Biochemist: The target is 7-cyano-7-deazaguanine reductase from Caenispirillum: MSRDALPVADPAPRRALLRLADNPEPALDYMVTLTATLPDGGGLVVRCVPDRAVLDTTALPEYLAAVPPGRPEATATLILGDLANELLPRWLRVAVTAPAPGPGGIGHTVVMEERRPRWDNPALLAQLAPL

The starting design is a 94-residue minibinder: GPSPEFIKRMLSLQERKLDKMKSMFLEALDKVREKLKAEGKGEGAYQKVKAKATKKFKKLLQKKVDKVLKKYKLPVKPELEAKVDEVVDDVVND

In silico complex, binder last:
Amino acid sequence: MSRDALPVADPAPRRALLRLADNPEPALDYMVTLTATLPDGGGLVVRCVPDRAVLDTTALPEYLAAVPPGRPEATATLILGDLANELLPRWLRVAVTAPAPGPGGIGHTVVMEERRPRWDNPALLAQLAPL
Amino acid sequence: GPSPEFIKRMLSLQERKLDKMKSMFLEALDKVREKLKAEGKGEGAYQKVKAKATKKFKKLLQKKVDKVLKKYKLPVKPELEAKVDEVVDDVVND
Repeated sequence: MSRDALPVADPAPRRALLRLADNPEPALDYMVTLTATLPDGGGLVVRCVPDRAVLDTTALPEYLAAVPPGRPEATATLILGDLANELLPRWLRVAVTAPAPGPGGIGHTVVMEERRPRWDNPALLAQLAPL
Repeated sequence: GPSPEFIKRMLSLQERKLDKMKSMFLEALDKVREKLKAEGKGEGAYQKVKAKATKKFKKLLQKKVDKVLKKYKLPVKPELEAKVDEVVDDVVND
């Protein structure tokens, strides 16, 4: 809506840029790790345990180009929400790292996680490097 | 009207969201069961609460489906109603 030109933007057009494929093995819990560079030069690491869908990574750069600039907290929140609502994985973790700081600057990484209710796989999760 | 590709994408998305809502509801029921057990109440008390809550859950899912069908003018009402029935049956048989 025109009076809502402020940051409360409809996420649907951005989320439609996420392309999905069927999970080839939905009976198995397995970890997917995707790494990317954000438009501002920052780092993105997405880890997930898929449910019924997996990301089509060939479409991922177009999605990332549509992510608005912002603080790592806002970026991680936005990407986590988009993936949680479109991919609907069993487990999801988003890590956003700000671009490399200049001299005297501060390193800044934000990690966010979401777990589907009634899902757990402690053996699989224990194999990940600690945060 | 919406394109066939949009219809297919939205149907898949809504079915997956209903699966997640099932997981959320089942987790809520787990918490109710543990609370009743801690209060010294038996399985019969849990089954009564489950039955009432599941009827309300079914109505919630039906409302969600009706809202989505209307909002996007999706010609997939039988498919989504069948998915709701599947989800409710899974809850009942859990």

Where do they meet?

Structural biologist: The binder's first helix lies across the target's helical Glu86 and loop residues Arg52, Leu88, Glu114, Arg116, Pro117 and Arg118. No binder here has been made or assayed; all structures and outcomes are predictions.

Biochemist: The first candidate is Ser23Asp+Asp66Glu. Binder Ser23 rests against target Arg116 and Pro117; Asp66 has no steady contact. Does predicted binding rise?

Structural biologist: Yes, it rises, making this the current lead. Asp23 keeps Pro117 and forms a salt bridge with Arg116, though binder Arg9 loses its bridge to Glu86. Glu66 makes no lasting contact, so the new charge pair is the likelier cause, but neither mutation is isolated.

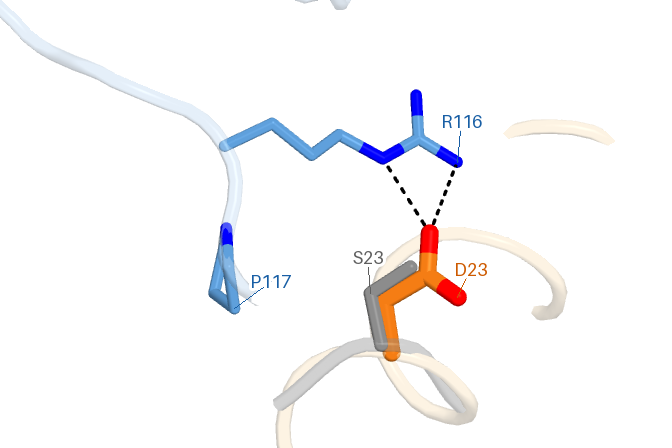
Ser23Asp beside Arg116 and Pro117, with the old side chain gray, the new one orange and target residues blue. The close-ups each come from a single predicted structure, whose polar contacts are dashed; some don't hold up in repeat predictions, and the text doesn't count them.

Biochemist: Next is Leu26Glu, replacing a leucine that leans on target Arg118. How would you characterise predicted binding?

Structural biologist: Greatly impaired, with no reliable placement on the target. Glutamate beside arginine sounds attractive, but leucine may be covering the arginine's nonpolar stem, and another acid could repel nearby binder Asp23 and Asp30.

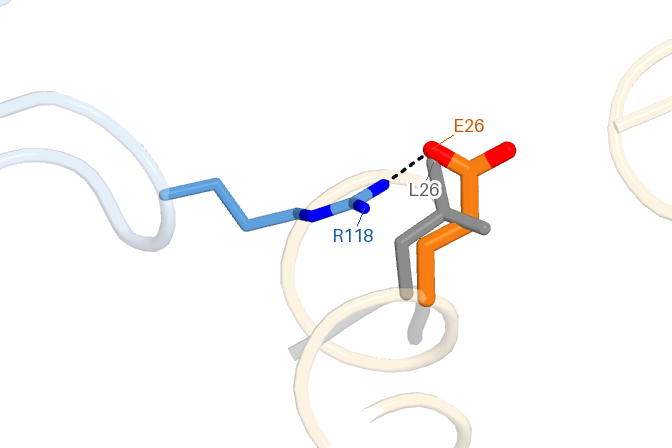
Leu26Glu near target Arg118.

Biochemist: Binder Lys20 touches target Leu88 and forms a salt bridge with Glu114. True or false: Lys20Tyr is expected to bind less well than the current lead.

Structural biologist: False; it is predicted to bind better and is carried forward. Tyr20 gives up the bridge but spans Leu88, Arg116 and Pro117. Binder Glu27 gains a hydrogen bond to Arg118's backbone, while binder Arg16 leaves Leu88. The ring probably covers this partly nonpolar patch better than a flexible lysine.

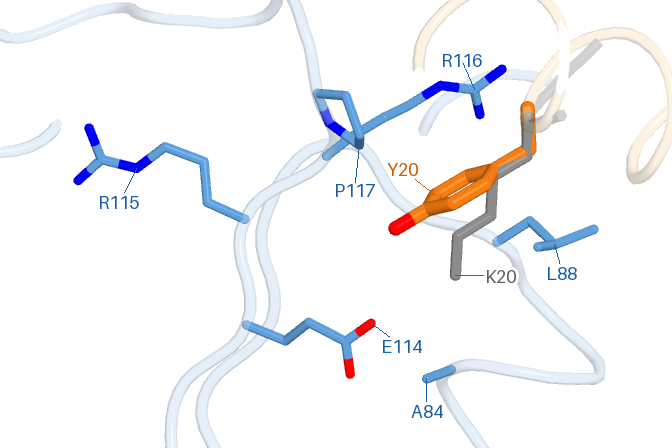
Lys20Tyr among target Leu88, Glu114, Arg116 and Pro117.

Biochemist: Binder Met24 sits against target Pro117. Is it correct that Met24Tyr outperforms the current lead?

Structural biologist: Incorrect; it underperforms in the prediction. Tyr24 still touches Pro117, but Glu27's backbone hydrogen bond disappears. A rigid ring may fit this spot less easily than a flexible chain.

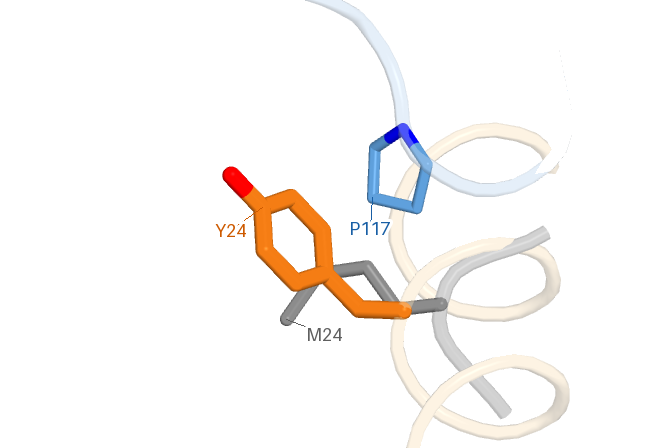
Met24Tyr beside target Pro117.

Biochemist: Tyr20Asp+Leu26Tyr changes the binder's ring over Leu88, Arg116 and Pro117, and its leucine against Arg118. Stronger or weaker?

Structural biologist: Much weaker, as modelled, with no dependable bound arrangement. Aspartate would remove the ring's coverage and put a negative charge near target Glu114, although Tyr26 may share the blame.

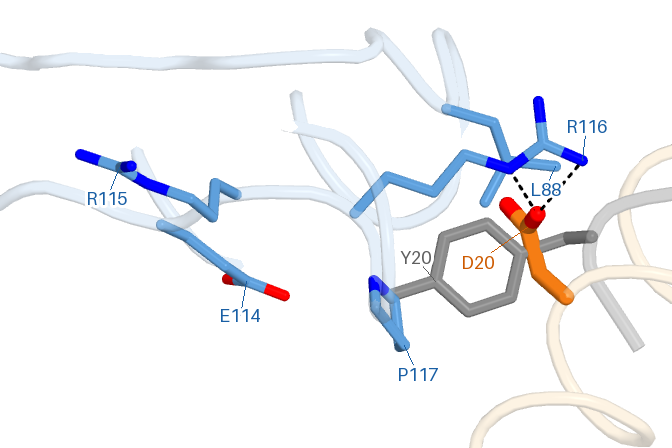
Tyr20Asp with target Leu88, Glu114, Arg116 and Pro117.

Biochemist: In Met24Lys+Glu27Gln, both original residues touch target Pro117, and Glu27 hydrogen-bonds to Arg118's backbone. Is this candidate worse?

Structural biologist: No, predicted binding is comparable, and the current lead stays. Both replacements keep Pro117, lysine's hydrocarbon stem plausibly standing in for methionine. The hydrogen bond goes, so its loss alone may not explain Met24Tyr.

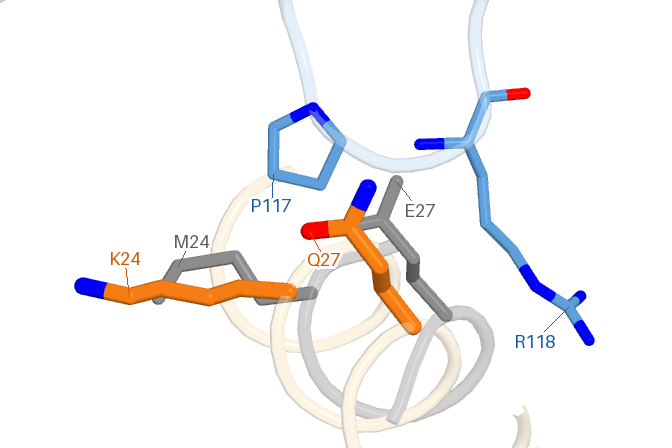
Met24Lys and Glu27Gln near target Pro117 and Arg118.

Biochemist: Now Arg16Asn+Glu27Asp. Binder Arg16 lies against target Arg52 and hydrogen-bonds to Glu86's backbone; Glu27 meets Pro117 and Arg118's backbone. Does computed binding rise?

Structural biologist: No, it falls sharply. Asn16 still touches Arg52 and Asp27 still touches Pro117, but both hydrogen bonds vanish, presumably because the shorter chains cannot reach. Since Gln27 was tolerated, I suspect position 16 more.

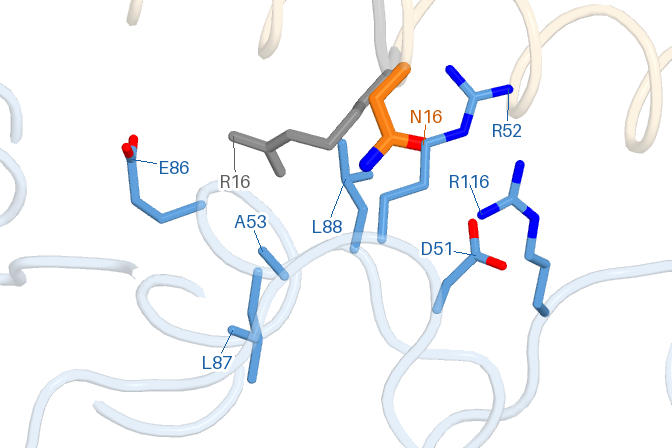
Arg16Asn with target Arg52, Glu86 and Leu88.

Biochemist: Lys17Phe+Leu26Tyr replaces the binder residues touching target Leu88 and Arg118, respectively. What is the predicted effect?

Structural biologist: Impaired binding. Each ring retains its partner, yet Arg118 loses its hydrogen bond with binder Glu27 and its salt bridge with binder Asp94. Tyrosine's bulk may displace that arginine, though Phe17 could also contribute.

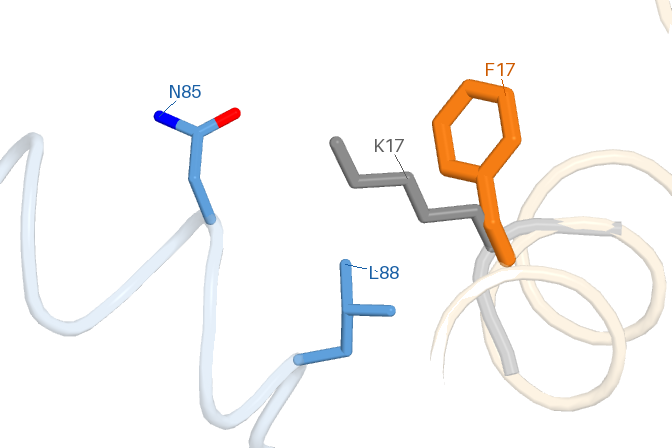
Lys17Phe near target Asn85 and Leu88.

Biochemist: Take Arg16His+Leu26Met+Asp30Ile. Binder Arg16 contacts Arg52 and Glu86's backbone, Leu26 touches Arg118, and Asp30 forms a salt bridge with it. True or false: this binds less well.

Structural biologist: True, far less well by prediction, and no convincing complex emerges. Histidine lacks arginine's reach and isoleucine cannot pair with a charge, so both ends of the interface may suffer. The individual costs cannot be separated.

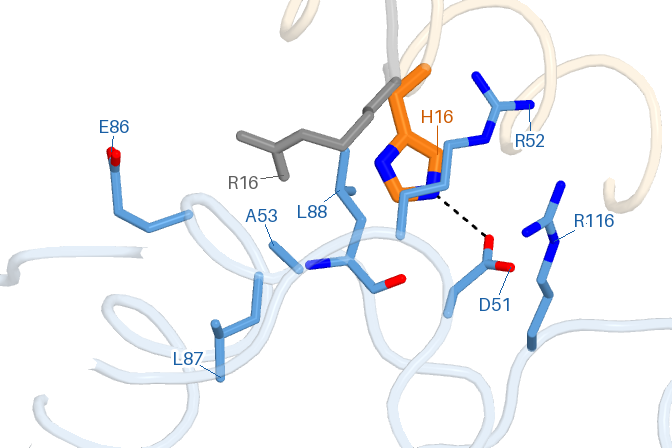
Arg16His with target Arg52, Glu86 and Leu88.

Biochemist: Ala38Glu+Ala82Lys changes alanines in the binder's first and third helices, neither in steady contact with the target. Does it outperform the current lead?

Structural biologist: No, computed performance is on par, and neither mutation is kept. Both new side chains also stay clear of the target, which probably explains the indifference.

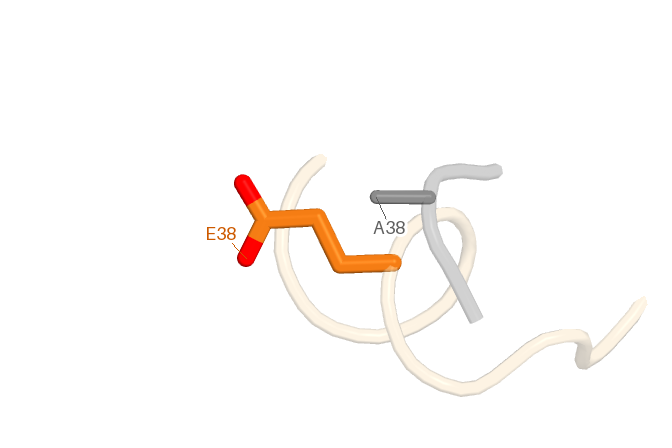
Ala38Glu, with no target residue close enough to draw.

Biochemist: Then Leu13Phe+Glu27Lys. Binder Leu13 rests on target Glu86, and Glu27 meets Pro117 and Arg118's backbone. Stronger or weaker?

Structural biologist: Predicted to be far weaker. Phe13 only grazes Asn85, Glu86 and Leu88. Lys27 touches Pro117 and Arg118 without the hydrogen bond. A poorly seated ring or a positive charge beside arginine could each be responsible.

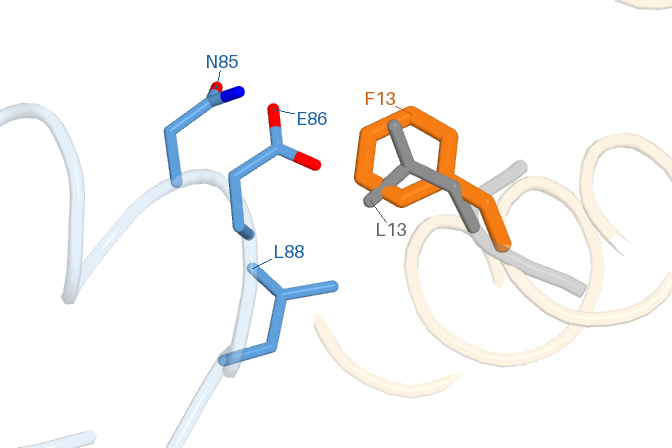
Leu13Phe near target Asn85, Glu86 and Leu88.

Biochemist: Binder Asp30 pairs with target Arg118, while Lys83, in the third helix, sits near the like charge of target Arg52. Is Asp30Gln+Lys83Met worse than the current lead?

Structural biologist: Yes, it is predicted to be worse. Neither replacement holds a contact. Binder Glu15 gains a bridge to Arg52, but binder Arg9 and Asp19 now approach like charges, target Arg19 and Asp51. Those repulsions and the lost Arg118 bridge seem to outweigh any relief at position 83.

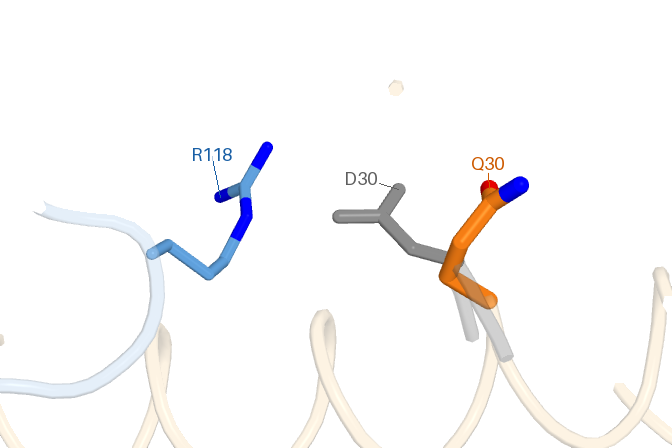
Asp30Gln near target Arg118.

Biochemist: In Lys17Leu+Asp30Tyr+Lys83Glu, the original residues touch target Leu88, pair with Arg118 and sit near Arg52, respectively. Does predicted binding rise?

Structural biologist: No, it drops steeply, leaving the binder's position uncertain. Glu83 might be expected to suit Arg52, but tyrosine removes the charge facing Arg118. That is a plausible cause, though the mutations are not separated.

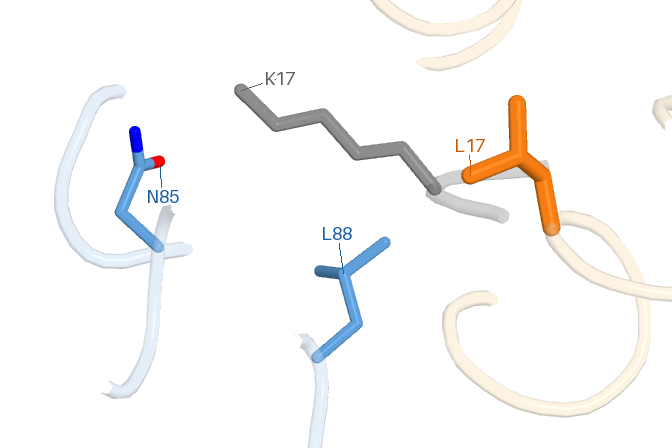
Lys17Leu near target Asn85 and Leu88.

Biochemist: Consider Glu15Asp+Lys17Gln+Pro78Glu. Binder Glu15 only brushes target Arg52 in the current lead, Lys17 touches Leu88, and Pro78, in the third helix, has no steady partner. How does binding fare?

Structural biologist: It is predicted to improve, and this becomes the current lead. Asp15 forms a salt bridge with Arg52, Gln17 keeps Leu88, and Glu78 stays off the target. The shorter acid may position its charge better, and trading lysine and proline away makes the binder more negative toward an arginine-rich site. No single mutation can take the credit.

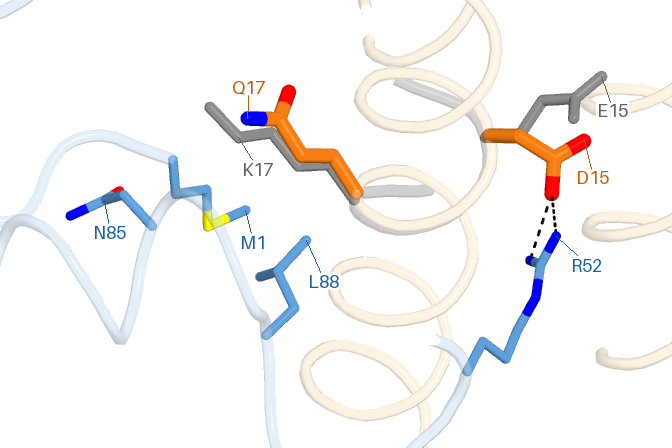
Glu15Asp and Lys17Gln with target Met1, Arg52, Asn85 and Leu88.

Biochemist: Next, Arg16Gln+Glu27Gln+Asp30Glu. Binder Arg16 now touches Arg52 and Ala53 and bonds to Glu86's backbone; Glu27 meets Pro117 and Arg118's backbone; Asp30 pairs with Arg118. True or false: this binds less well.

Structural biologist: True, and the predicted loss is large. Glu30 preserves the bridge, and Gln27 touches Pro117 and Arg118, but both backbone hydrogen bonds go. Gln16 contacts Arg52 and Leu88, while binder Arg9 leaves target Ala16 and binder Leu13 leaves Glu86. Arg16 may be holding that stretch of helix down.

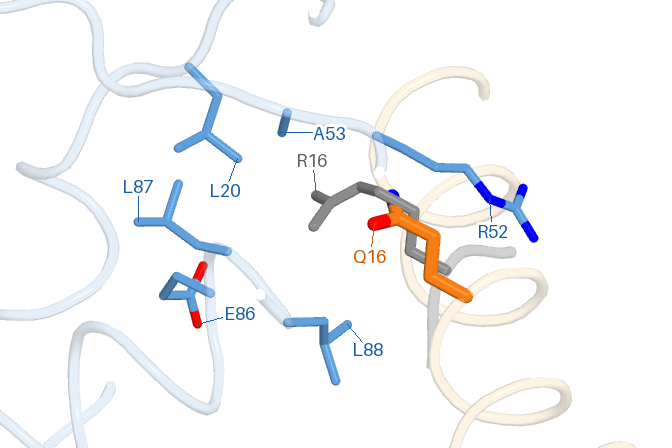
Arg16Gln with target Arg52, Ala53, Glu86 and Leu88.

Biochemist: Asp15Asn+Arg16Gln changes the binder's acid paired with Arg52, and the arginine touching Arg52, Ala53 and Glu86's backbone. Is it correct that this outperforms the current lead?

Structural biologist: Incorrect; its computed binding is far poorer. Neutral Asn15 has no steady partner, Gln16 retains only Arg52, and the same Arg9 and Leu13 contacts disappear. That recurrence points toward Arg16, although it is never mutated alone.

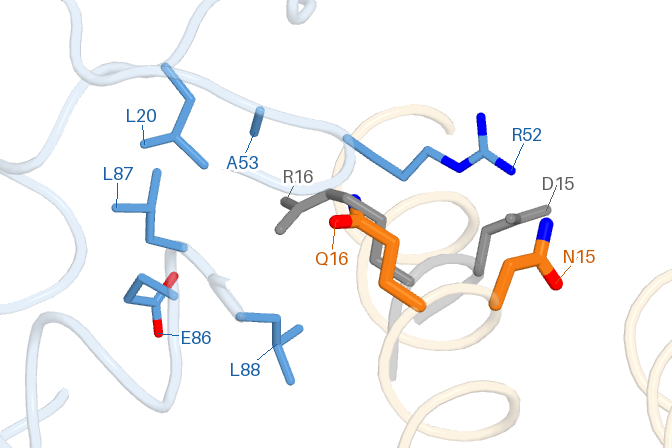
Asp15Asn and Arg16Gln with target Arg52, Ala53 and Glu86.

Biochemist: Which design is best overall?

Structural biologist: The one carrying Glu15Asp+Lys17Gln+Lys20Tyr+Ser23Asp+Asp66Glu+Pro78Glu. It is predicted to bind far better than the start, with a confidently modelled interface. Here binder Tyr20 also hydrogen-bonds to target Arg3, Met21 and Met24 touch target Met1, and Arg9 again pairs with Glu86.

Its sequence is: GPSPEFIKRMLSLQDRQLDYMKDMFLEALDKVREKLKAEGKGEGAYQKVKAKATKKFKKLLQKKVEKVLKKYKLPVKEELEAKVDEVVDDVVND

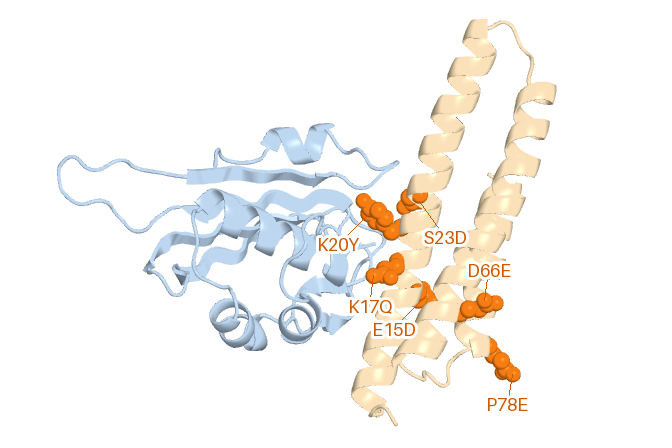
The final complex, with the target pale blue, the binder pale orange and side chains that differ from the start as orange spheres.

Biochemist: So what does this target want from a binder?

Structural biologist: The predictions favor a helix that offers acids to the target's arginines: binder Asp15 and Asp19 for Arg52, Asp23 for Arg116, and Asp30, helped by the terminal Asp94, for Arg118. Between them, they favor tyrosine at 20 over Leu88 and Pro117, a flexible chain at 24, and leucines at 13 and 26. Arg16 appears to need its length to reach Glu86's backbone. Position 17 accommodates glutamine, and 27 takes glutamate or, in one pairing, glutamine.

They disfavor an acid at 26 or a ring at 24. From combined mutations, and so less certainly, they also argue against shortening Arg16, neutralising 15 or 30, an acid at 20, lysine at 27, and rings at 13, 17 or 26. Charge seems to help where it meets a partner without sacrificing a close nonpolar fit.